The target is Dynein heavy chain 5, axonemal-like, from Pseudocrenilabrinae.

Target sequence: MLEHIPSLMNGIKMIHVVSQYYNTSERMSSLLLKVTNQMISTLRSYLLQGVRRVWEHSRPVLLQRISDCCNLNAAYQRSFHSVRDKLRENPENRQFDFSENYIFGKFDSFCRHLEKMADMASTLESLAALQSMKVEGVEKICVRYQTIVSTTESKTCDVLDQRKLEVTSRGNNRIR

Starting minibinder: MTEEEKKEMEREIRRAATNHADALEEAGDGENAEYAKRMARQLLAGIDKLYRSMREDERRARQ

Predicted starting complex, target first:
Amino acid sequence: MLEHIPSLMNGIKMIHVVSQYYNTSERMSSLLLKVTNQMISTLRSYLLQGVRRVWEHSRPVLLQRISDCCNLNAAYQRSFHSVRDKLRENPENRQFDFSENYIFGKFDSFCRHLEKMADMASTLESLAALQSMKVEGVEKICVRYQTIVSTTESKTCDVLDQRKLEVTSRGNNRIR
Amino acid sequence: MTEEEKKEMEREIRRAATNHADALEEAGDGENAEYAKRMARQLLAGIDKLYRSMREDERRARQ
Repeated sequence: MLEHIPSLMNGIKMIHVVSQYYNTSERMSSLLLKVTNQMISTLRSYLLQGVRRVWEHSRPVLLQRISDCCNLNAAYQRSFHSVRDKLRENPENRQFDFSENYIFGKFDSFCRHLEKMADMASTLESLAALQSMKVEGVEKICVRYQTIVSTTESKTCDVLDQRKLEVTSRGNNRIR
Repeated sequence: MTEEEKKEMEREIRRAATNHADALEEAGDGENAEYAKRMARQLLAGIDKLYRSMREDERRARQ
């Protein structure tokens, strides 16, 4: 996916330059948002690949997949900025002057939540170390912390808004 | 998690780690005593980071 970002963004640039339908900022912003939402949907599937819950991955796998998601977001936005900067070289070009908060806000929120999960995974390693040393009282602390982790996992599912991006399981809205 | 719940968890972690590290020091195992203290400090930092993140999410939700 990462290796395809430059080609994708170049295609979006061509639409921006030549399409009469997408010659408004509103329509281009809508197109870019749909691309963003499709990336999020794909990354959600990647995060859940082979498991029913994200926390079922080993911590090294989980941390790597989170890093991959955040790297994709960074590459996507860098590619957008690269195109914008190239268009700025000639003031006569129609500029890439779209609301970045509108286009990227959901992806940034998704990555912020994943970074929180990465921090929680690292904290679980510290807890696991104390458990393996049989520190008295640590089991109670583990139970309490695991409850917080479960709550955060539930919020991750809500933030992804998968019902809007993928499939109505029984007739809800979807993106193809 | 409330601030009271956070402070209670922090107190329990500090107490548990101190008691365990003191027992290891008394047994002559200073290396594992330091490891337990280090893991407890990392755990406390992780809990504090999580609490601050949850408070920030609550602020965003109210805006």

All structures and effects here are computed by a prediction model, and real binding may differ.

## Design 1: A36V

What happens when A36, in the binder's second helix, grows into valine?

Prediction: A36V stabilizes the complex and is carried into the working design. Alanine rests against target M133, while valine also reaches V135, probably filling this hydrophobic patch better. Nearby, binder N32 meets M133, and binder H20 trades its packing on M133 for a hydrogen bond to that residue's backbone.

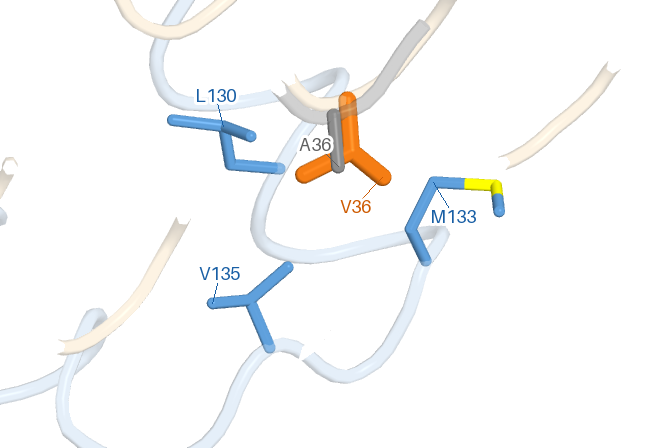
A36V beside target L130, M133 and V135, with the old side chain gray, the new one orange and target residues blue. Only one of the repeated predictions is pictured each time, with dashes for its possible hydrogen bonds; some don't hold up in repeat predictions, and the text doesn't count them.

## Design 2: A17L

How does the same patch respond to A17L, in the binder's first helix?

Prediction: The edit is strongly deleterious. Alanine only grazes target V135, whereas leucine packs against both L130 and V135. However, binder H20 loses its hydrogen bond to target M133, suggesting that the extra bulk disturbs the surrounding fit.

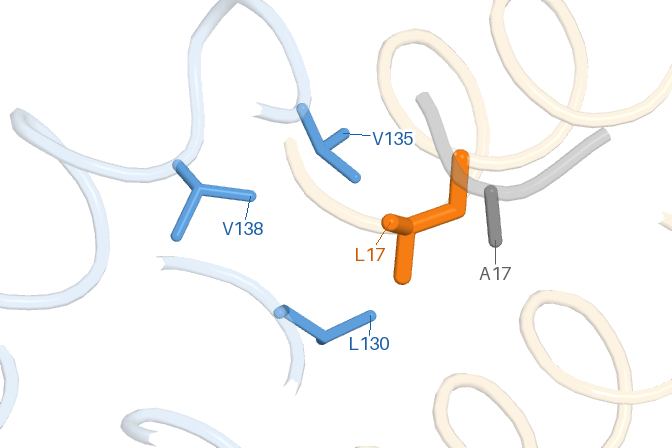
A17L with target L130, V135 and V138.

## Design 3: S53A

Does the hydroxyl of binder S53, in the second helix, matter?

Prediction: S53A is neutral, and the working design keeps serine. Both side chains lie against target K116, so the hydroxyl seems to add little.

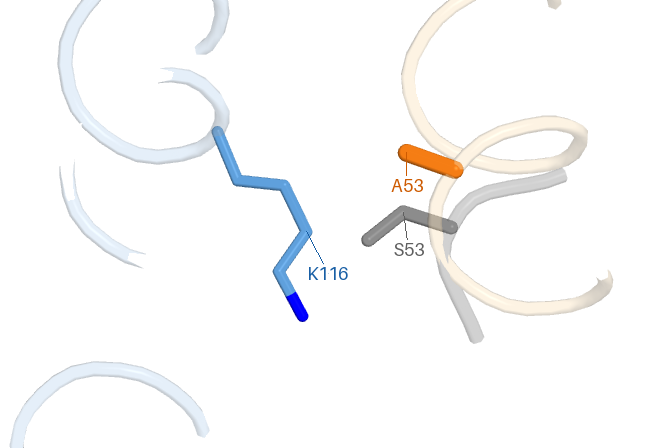
S53A next to target K116.

## Design 4: H20R

What does arginine do in place of H20, in the binder's first helix?

Prediction: H20R leaves stability about the same and is not kept. Like histidine, arginine donates a hydrogen bond to the backbone of target M133 and touches V135. Its added contact with target K134 brings no evident gain.

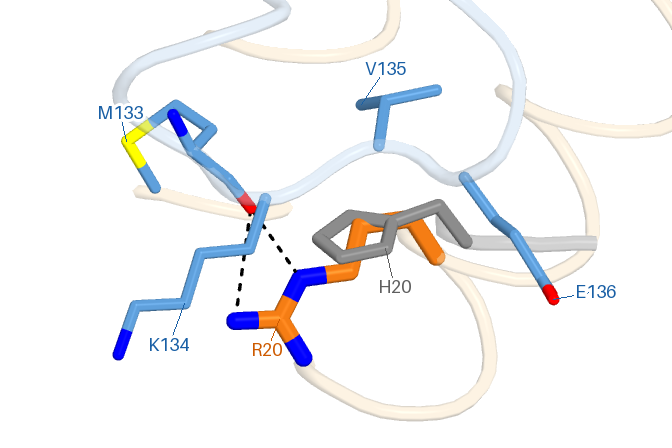
H20R along target M133, K134, V135 and E136.

## Design 5: E8I and D57T

What follows from replacing an acid in each binder helix, through E8I and D57T?

Prediction: The pair destabilizes the complex. Position 8 hardly reaches target R144 with either side chain. D57, though, forms a salt bridge with target K116 that uncharged threonine cannot make, and binder R60 also slips off target R112. The lost bridge is the likelier cause, but neither edit is tested alone.

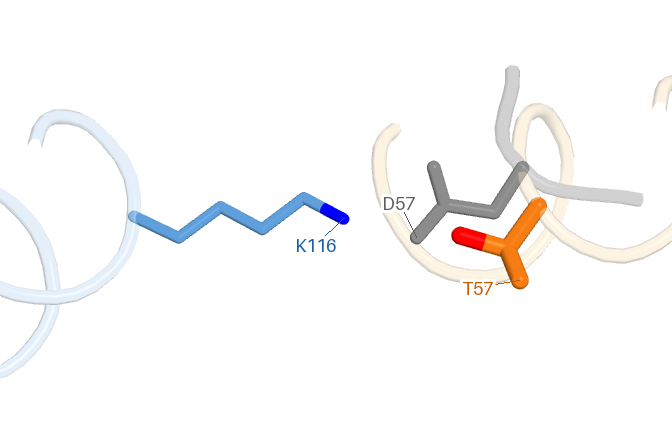
D57T beside target K116.

## Design 6: E12K and R60E

How does the binder fare with two charge reversals, E12K in the first helix and R60E in the second?

Prediction: Together they are strongly deleterious. E12 packs on target I141 and pairs with R144. Lysine barely meets I141 and brings a positive charge toward the arginine, which now pairs with binder E5. R60 lies against the like-charged target R112, yet glutamate finds no lasting contact in its place.

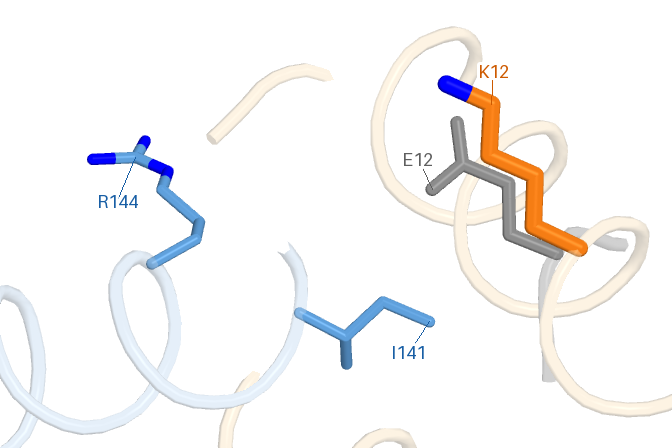
E12K near target I141 and R144.

## Design 7: E12I and R60E

What if R60E is paired with E12I instead?

Prediction: This combination destabilizes the complex, though less severely. Isoleucine keeps the packing on target I141 but cannot form the salt bridge to R144. E60 again has no stable partner, and binder I47 leaves target Y145. Since designs 6 and 7 differ only at position 12, isoleucine is better tolerated there than lysine, perhaps because it preserves packing without repelling R144.

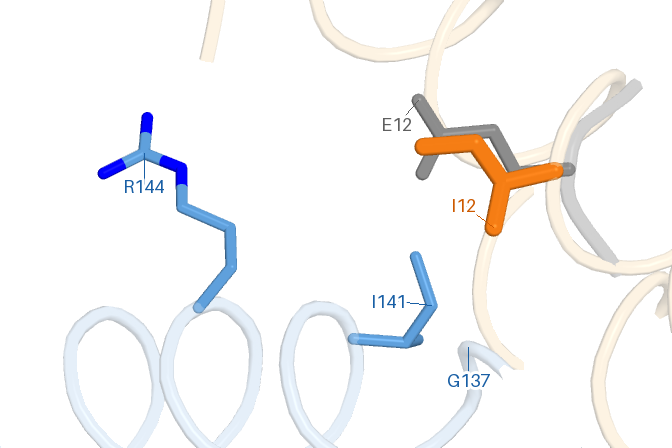
E12I with target G137, I141 and R144.

## Design 8: A16Q and L43K

What is the effect of a polar side chain in each binder helix, from A16Q and L43K?

Prediction: The design is strongly deleterious, and its position on the target becomes too uncertain to read new contacts. In the working design, A16 skims target V135 and E136, while L43 packs on L127. Burying lysine's charge against that leucine could be costly, although glutamine may share the blame.

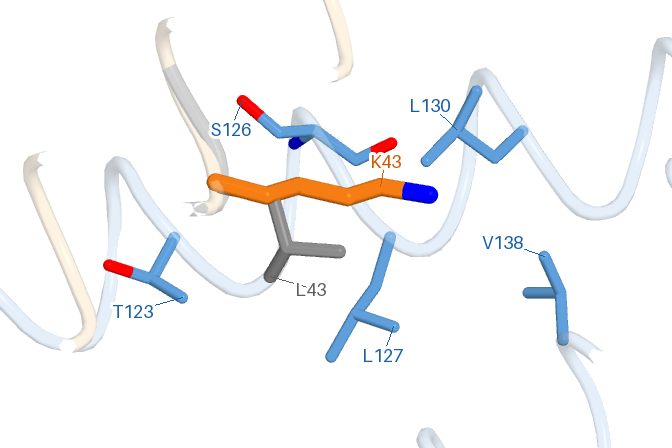
L43K laid onto the earlier design's pose, with target T123, S126, L127, L130 and V138.

## Design 9: E8R

What does reversing the charge of binder E8 do?

Prediction: E8R is neutral and is set aside. Glutamate makes only glancing contact with target R144, and arginine puts a like charge close to it. The lack of a clear penalty suggests an exposed position where a flexible side chain is easily accommodated.

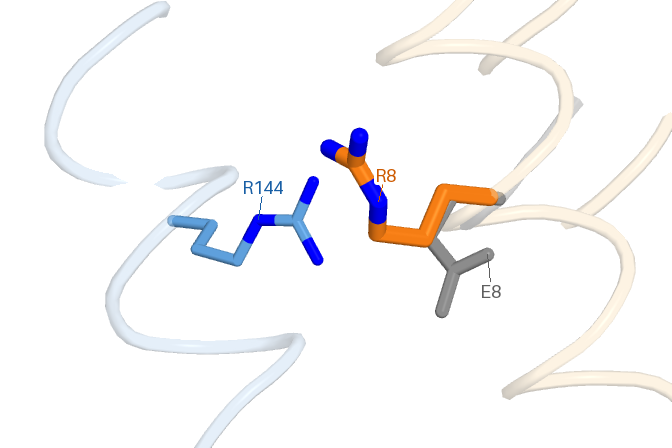
E8R near target R144.

## Design 10: E8Q and A16V

How do E8Q and A16V, both in the binder's first helix, work together?

Prediction: Stability hardly changes, so neither is carried forward. Glutamine remains at the fringe of target R144. Valine goes beyond alanine's light touch to pack on target V135, G137 and I141. Meanwhile, binder E12 loses its bridge to target R144 and binder L50 leaves target I148, so gains and losses may cancel.

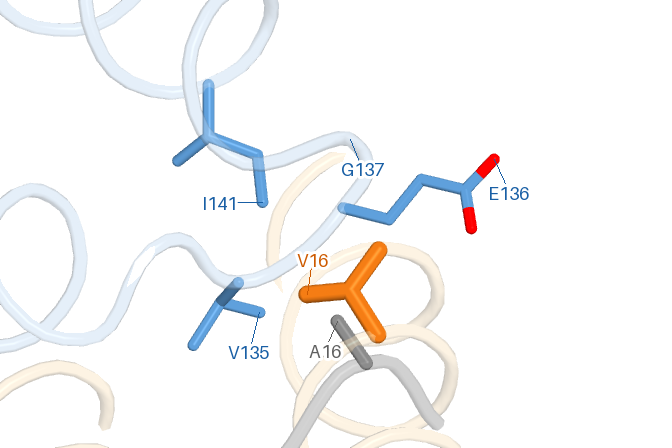
A16V with target V135, E136, G137 and I141.

## Design 11: M9Q and S53E

What comes of M9Q in the binder's first helix together with S53E in the second?

Prediction: These edits are deleterious. Methionine packs along target R144, while the more polar glutamine only brushes it and I141. E53 still lies against target K116 but brings its negative charge near D119. The binder also loses the M1 contact with target I148 and the E12 bridge to R144. Looser packing, repulsion or both could be responsible.

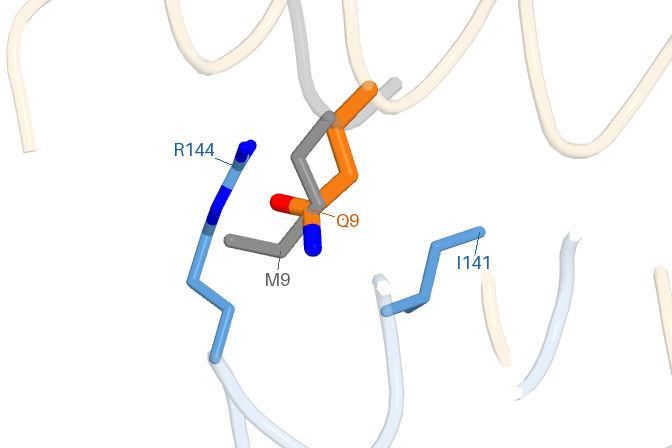
M9Q beside target I141 and R144.

## Design 12: R60N

Binder R60 sits against target R112, so what happens when R60N removes its charge?

Prediction: The effect is neutral, and arginine stays. Asparagine gives up the packing along with the like-charge encounter, and makes no persistent target contact. Binder E12 also loses its bridge to target R144 without an overall penalty, so that bridge alone is unlikely to explain designs 6 and 7.

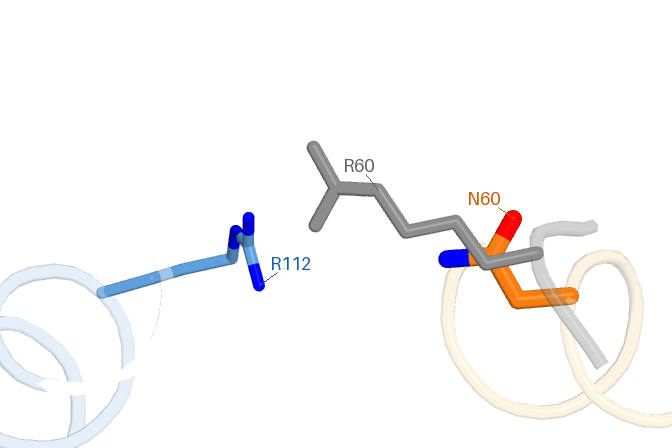
R60N near target R112.

## Design 13: Y35G and A40R

How does the binder's second helix respond to Y35G and A40R?

Prediction: The complex is greatly destabilized. Tyrosine covers target A129 and M133, whereas glycine scarcely touches M133. A40 lightly meets target L130, but arginine finds no settled partner. Binder N32 and V36 also lose contact with target M133 and V135, respectively. Losing the ring probably uncovers the hydrophobic patch, and glycine can weaken a helix, though arginine's share cannot be separated.

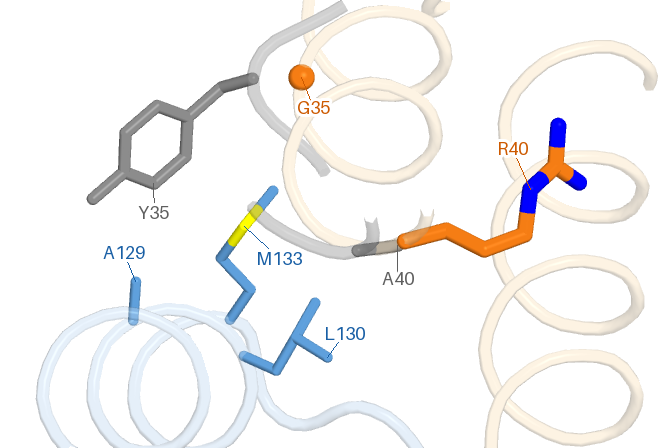
Y35G and A40R with target A129, L130 and M133.

## Design 14: K49N

Binder K49, in the second helix, forms a salt bridge with target D119. What does K49N change?

Prediction: The edit proves neutral and is not adopted. The shorter, uncharged asparagine loses the bridge and barely reaches D119. Water competes for exposed charges, which may explain why this pairing counts for little.

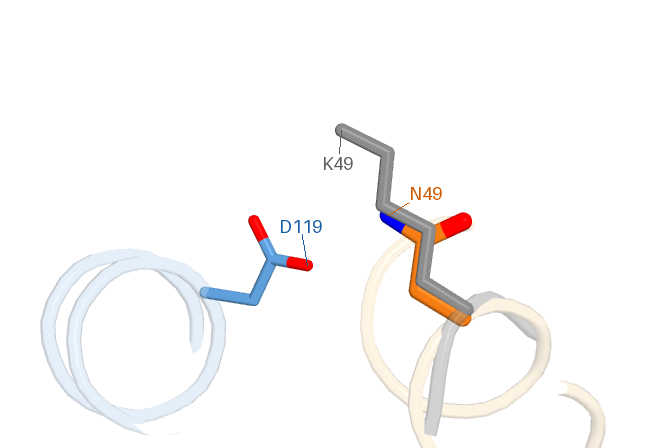
K49N beside target D119.

## Design 15: L43T and L50Y

What happens when two leucines in the binder's second helix gain hydroxyl groups, through L43T and L50Y?

Prediction: The pair stabilizes the complex, and both edits join A36V in the working design. Threonine retains leucine's contact with target L127 and hydrogen bonds to S126, while binder Q42 loses its own bond to that serine.

L50 packs on target Y145 and I148. Tyrosine instead lies against K116, V149 and E153, and hydrogen bonds to E153. Binder E5 and M9 now pack on target I148, and binder M1 gains a backbone hydrogen bond with target T152. Both new side chains combine packing with a polar partner, a plausible source of the gain, but neither can be credited alone.

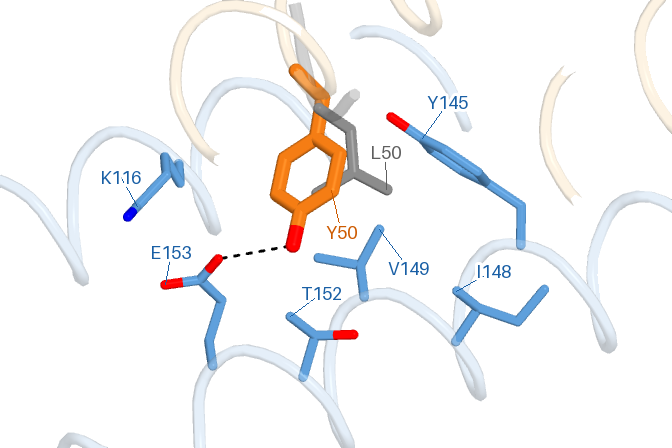
L50Y among target K116, Y145, I148, V149, T152 and E153.

## Design 16: E5R

What does E5R do near the start of the binder's first helix?

Prediction: It is strongly deleterious. Glutamate packs on target I148, but arginine holds no consistent contact. The binder also loses M9 packing on target I148, the E8 salt bridge to R144 and the Y50 hydrogen bond to E153. A positive charge near target R144 may unsettle this whole end of the interface.

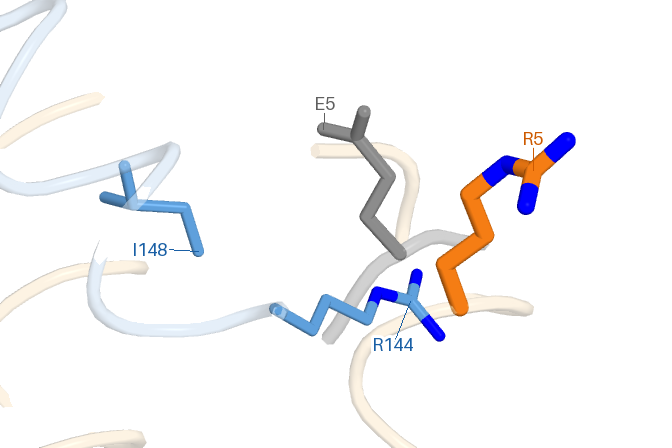
E5R with target R144 and I148.

## Design 17: A16L and V36L

What do the larger side chains of binder edits A16L and V36L bring?

Prediction: The result is neutral, leaving the working design unchanged. L16 packs on target G137, where alanine only skims V135 and E136. L36 touches the same target residues as valine now does: L130, M133 and V135. Binder Y35 loses contact with target A129, and the added bulk appears to offer no net advantage.

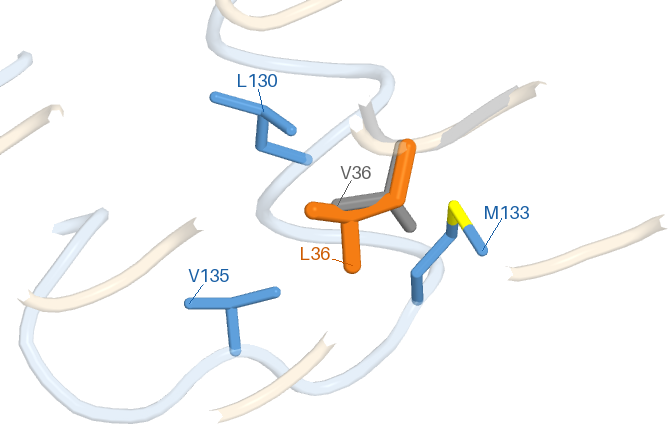
V36L against target L130, M133 and V135.

## What the target favors

The best design overall is design 15, carrying A36V, L43T and L50Y. It is predicted to form a much more stable complex than the starting binder, with a confidently modelled interface.

Final sequence: MTEEEKKEMEREIRRAATNHADALEEAGDGENAEYVKRMARQTLAGIDKYYRSMREDERRARQ

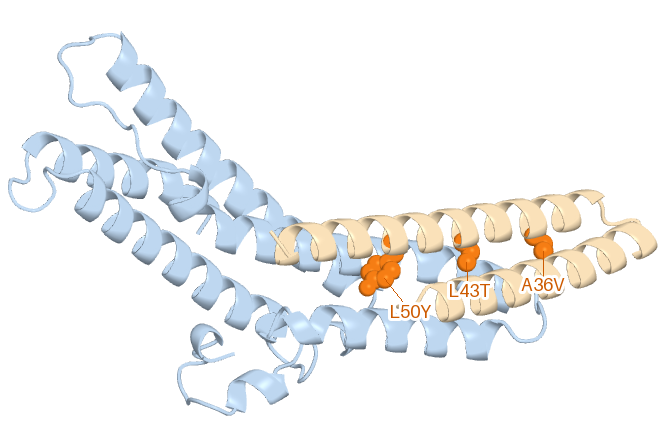
The whole final complex, with the target pale blue, the binder pale orange and the side chains that differ from the start as orange spheres.

The predictions favor close hydrophobic cover of target A129, L130, M133 and V135. The binder supplies it with an aromatic ring at 35, valine at 36 and methionine at 39, beside a hydrogen bond donor at 20, where histidine or arginine serves. Position 17 fares far better as alanine than as leucine.

Further along, they favor the pairing of binder T43 and Y50, which pack while hydrogen bonding to target S126 and E153. Binder M9, I13 and I47 provide nonpolar contact along target I141, Y145 and I148. Glutamate is preferred to arginine at binder position 5, and the acids at 12 and 57 seem worth keeping near target R144 and K116. Binder positions 8, 49, 53 and 60 each tolerate at least some change.

The clearest things to avoid are positive charge at binder positions 5 and 12 and leucine at 17. Lysine at 43, glycine at 35, arginine at 40, glutamine at 9 or 16, and glutamate at 53 or 60 also warrant caution, though their predicted penalties come only from paired edits.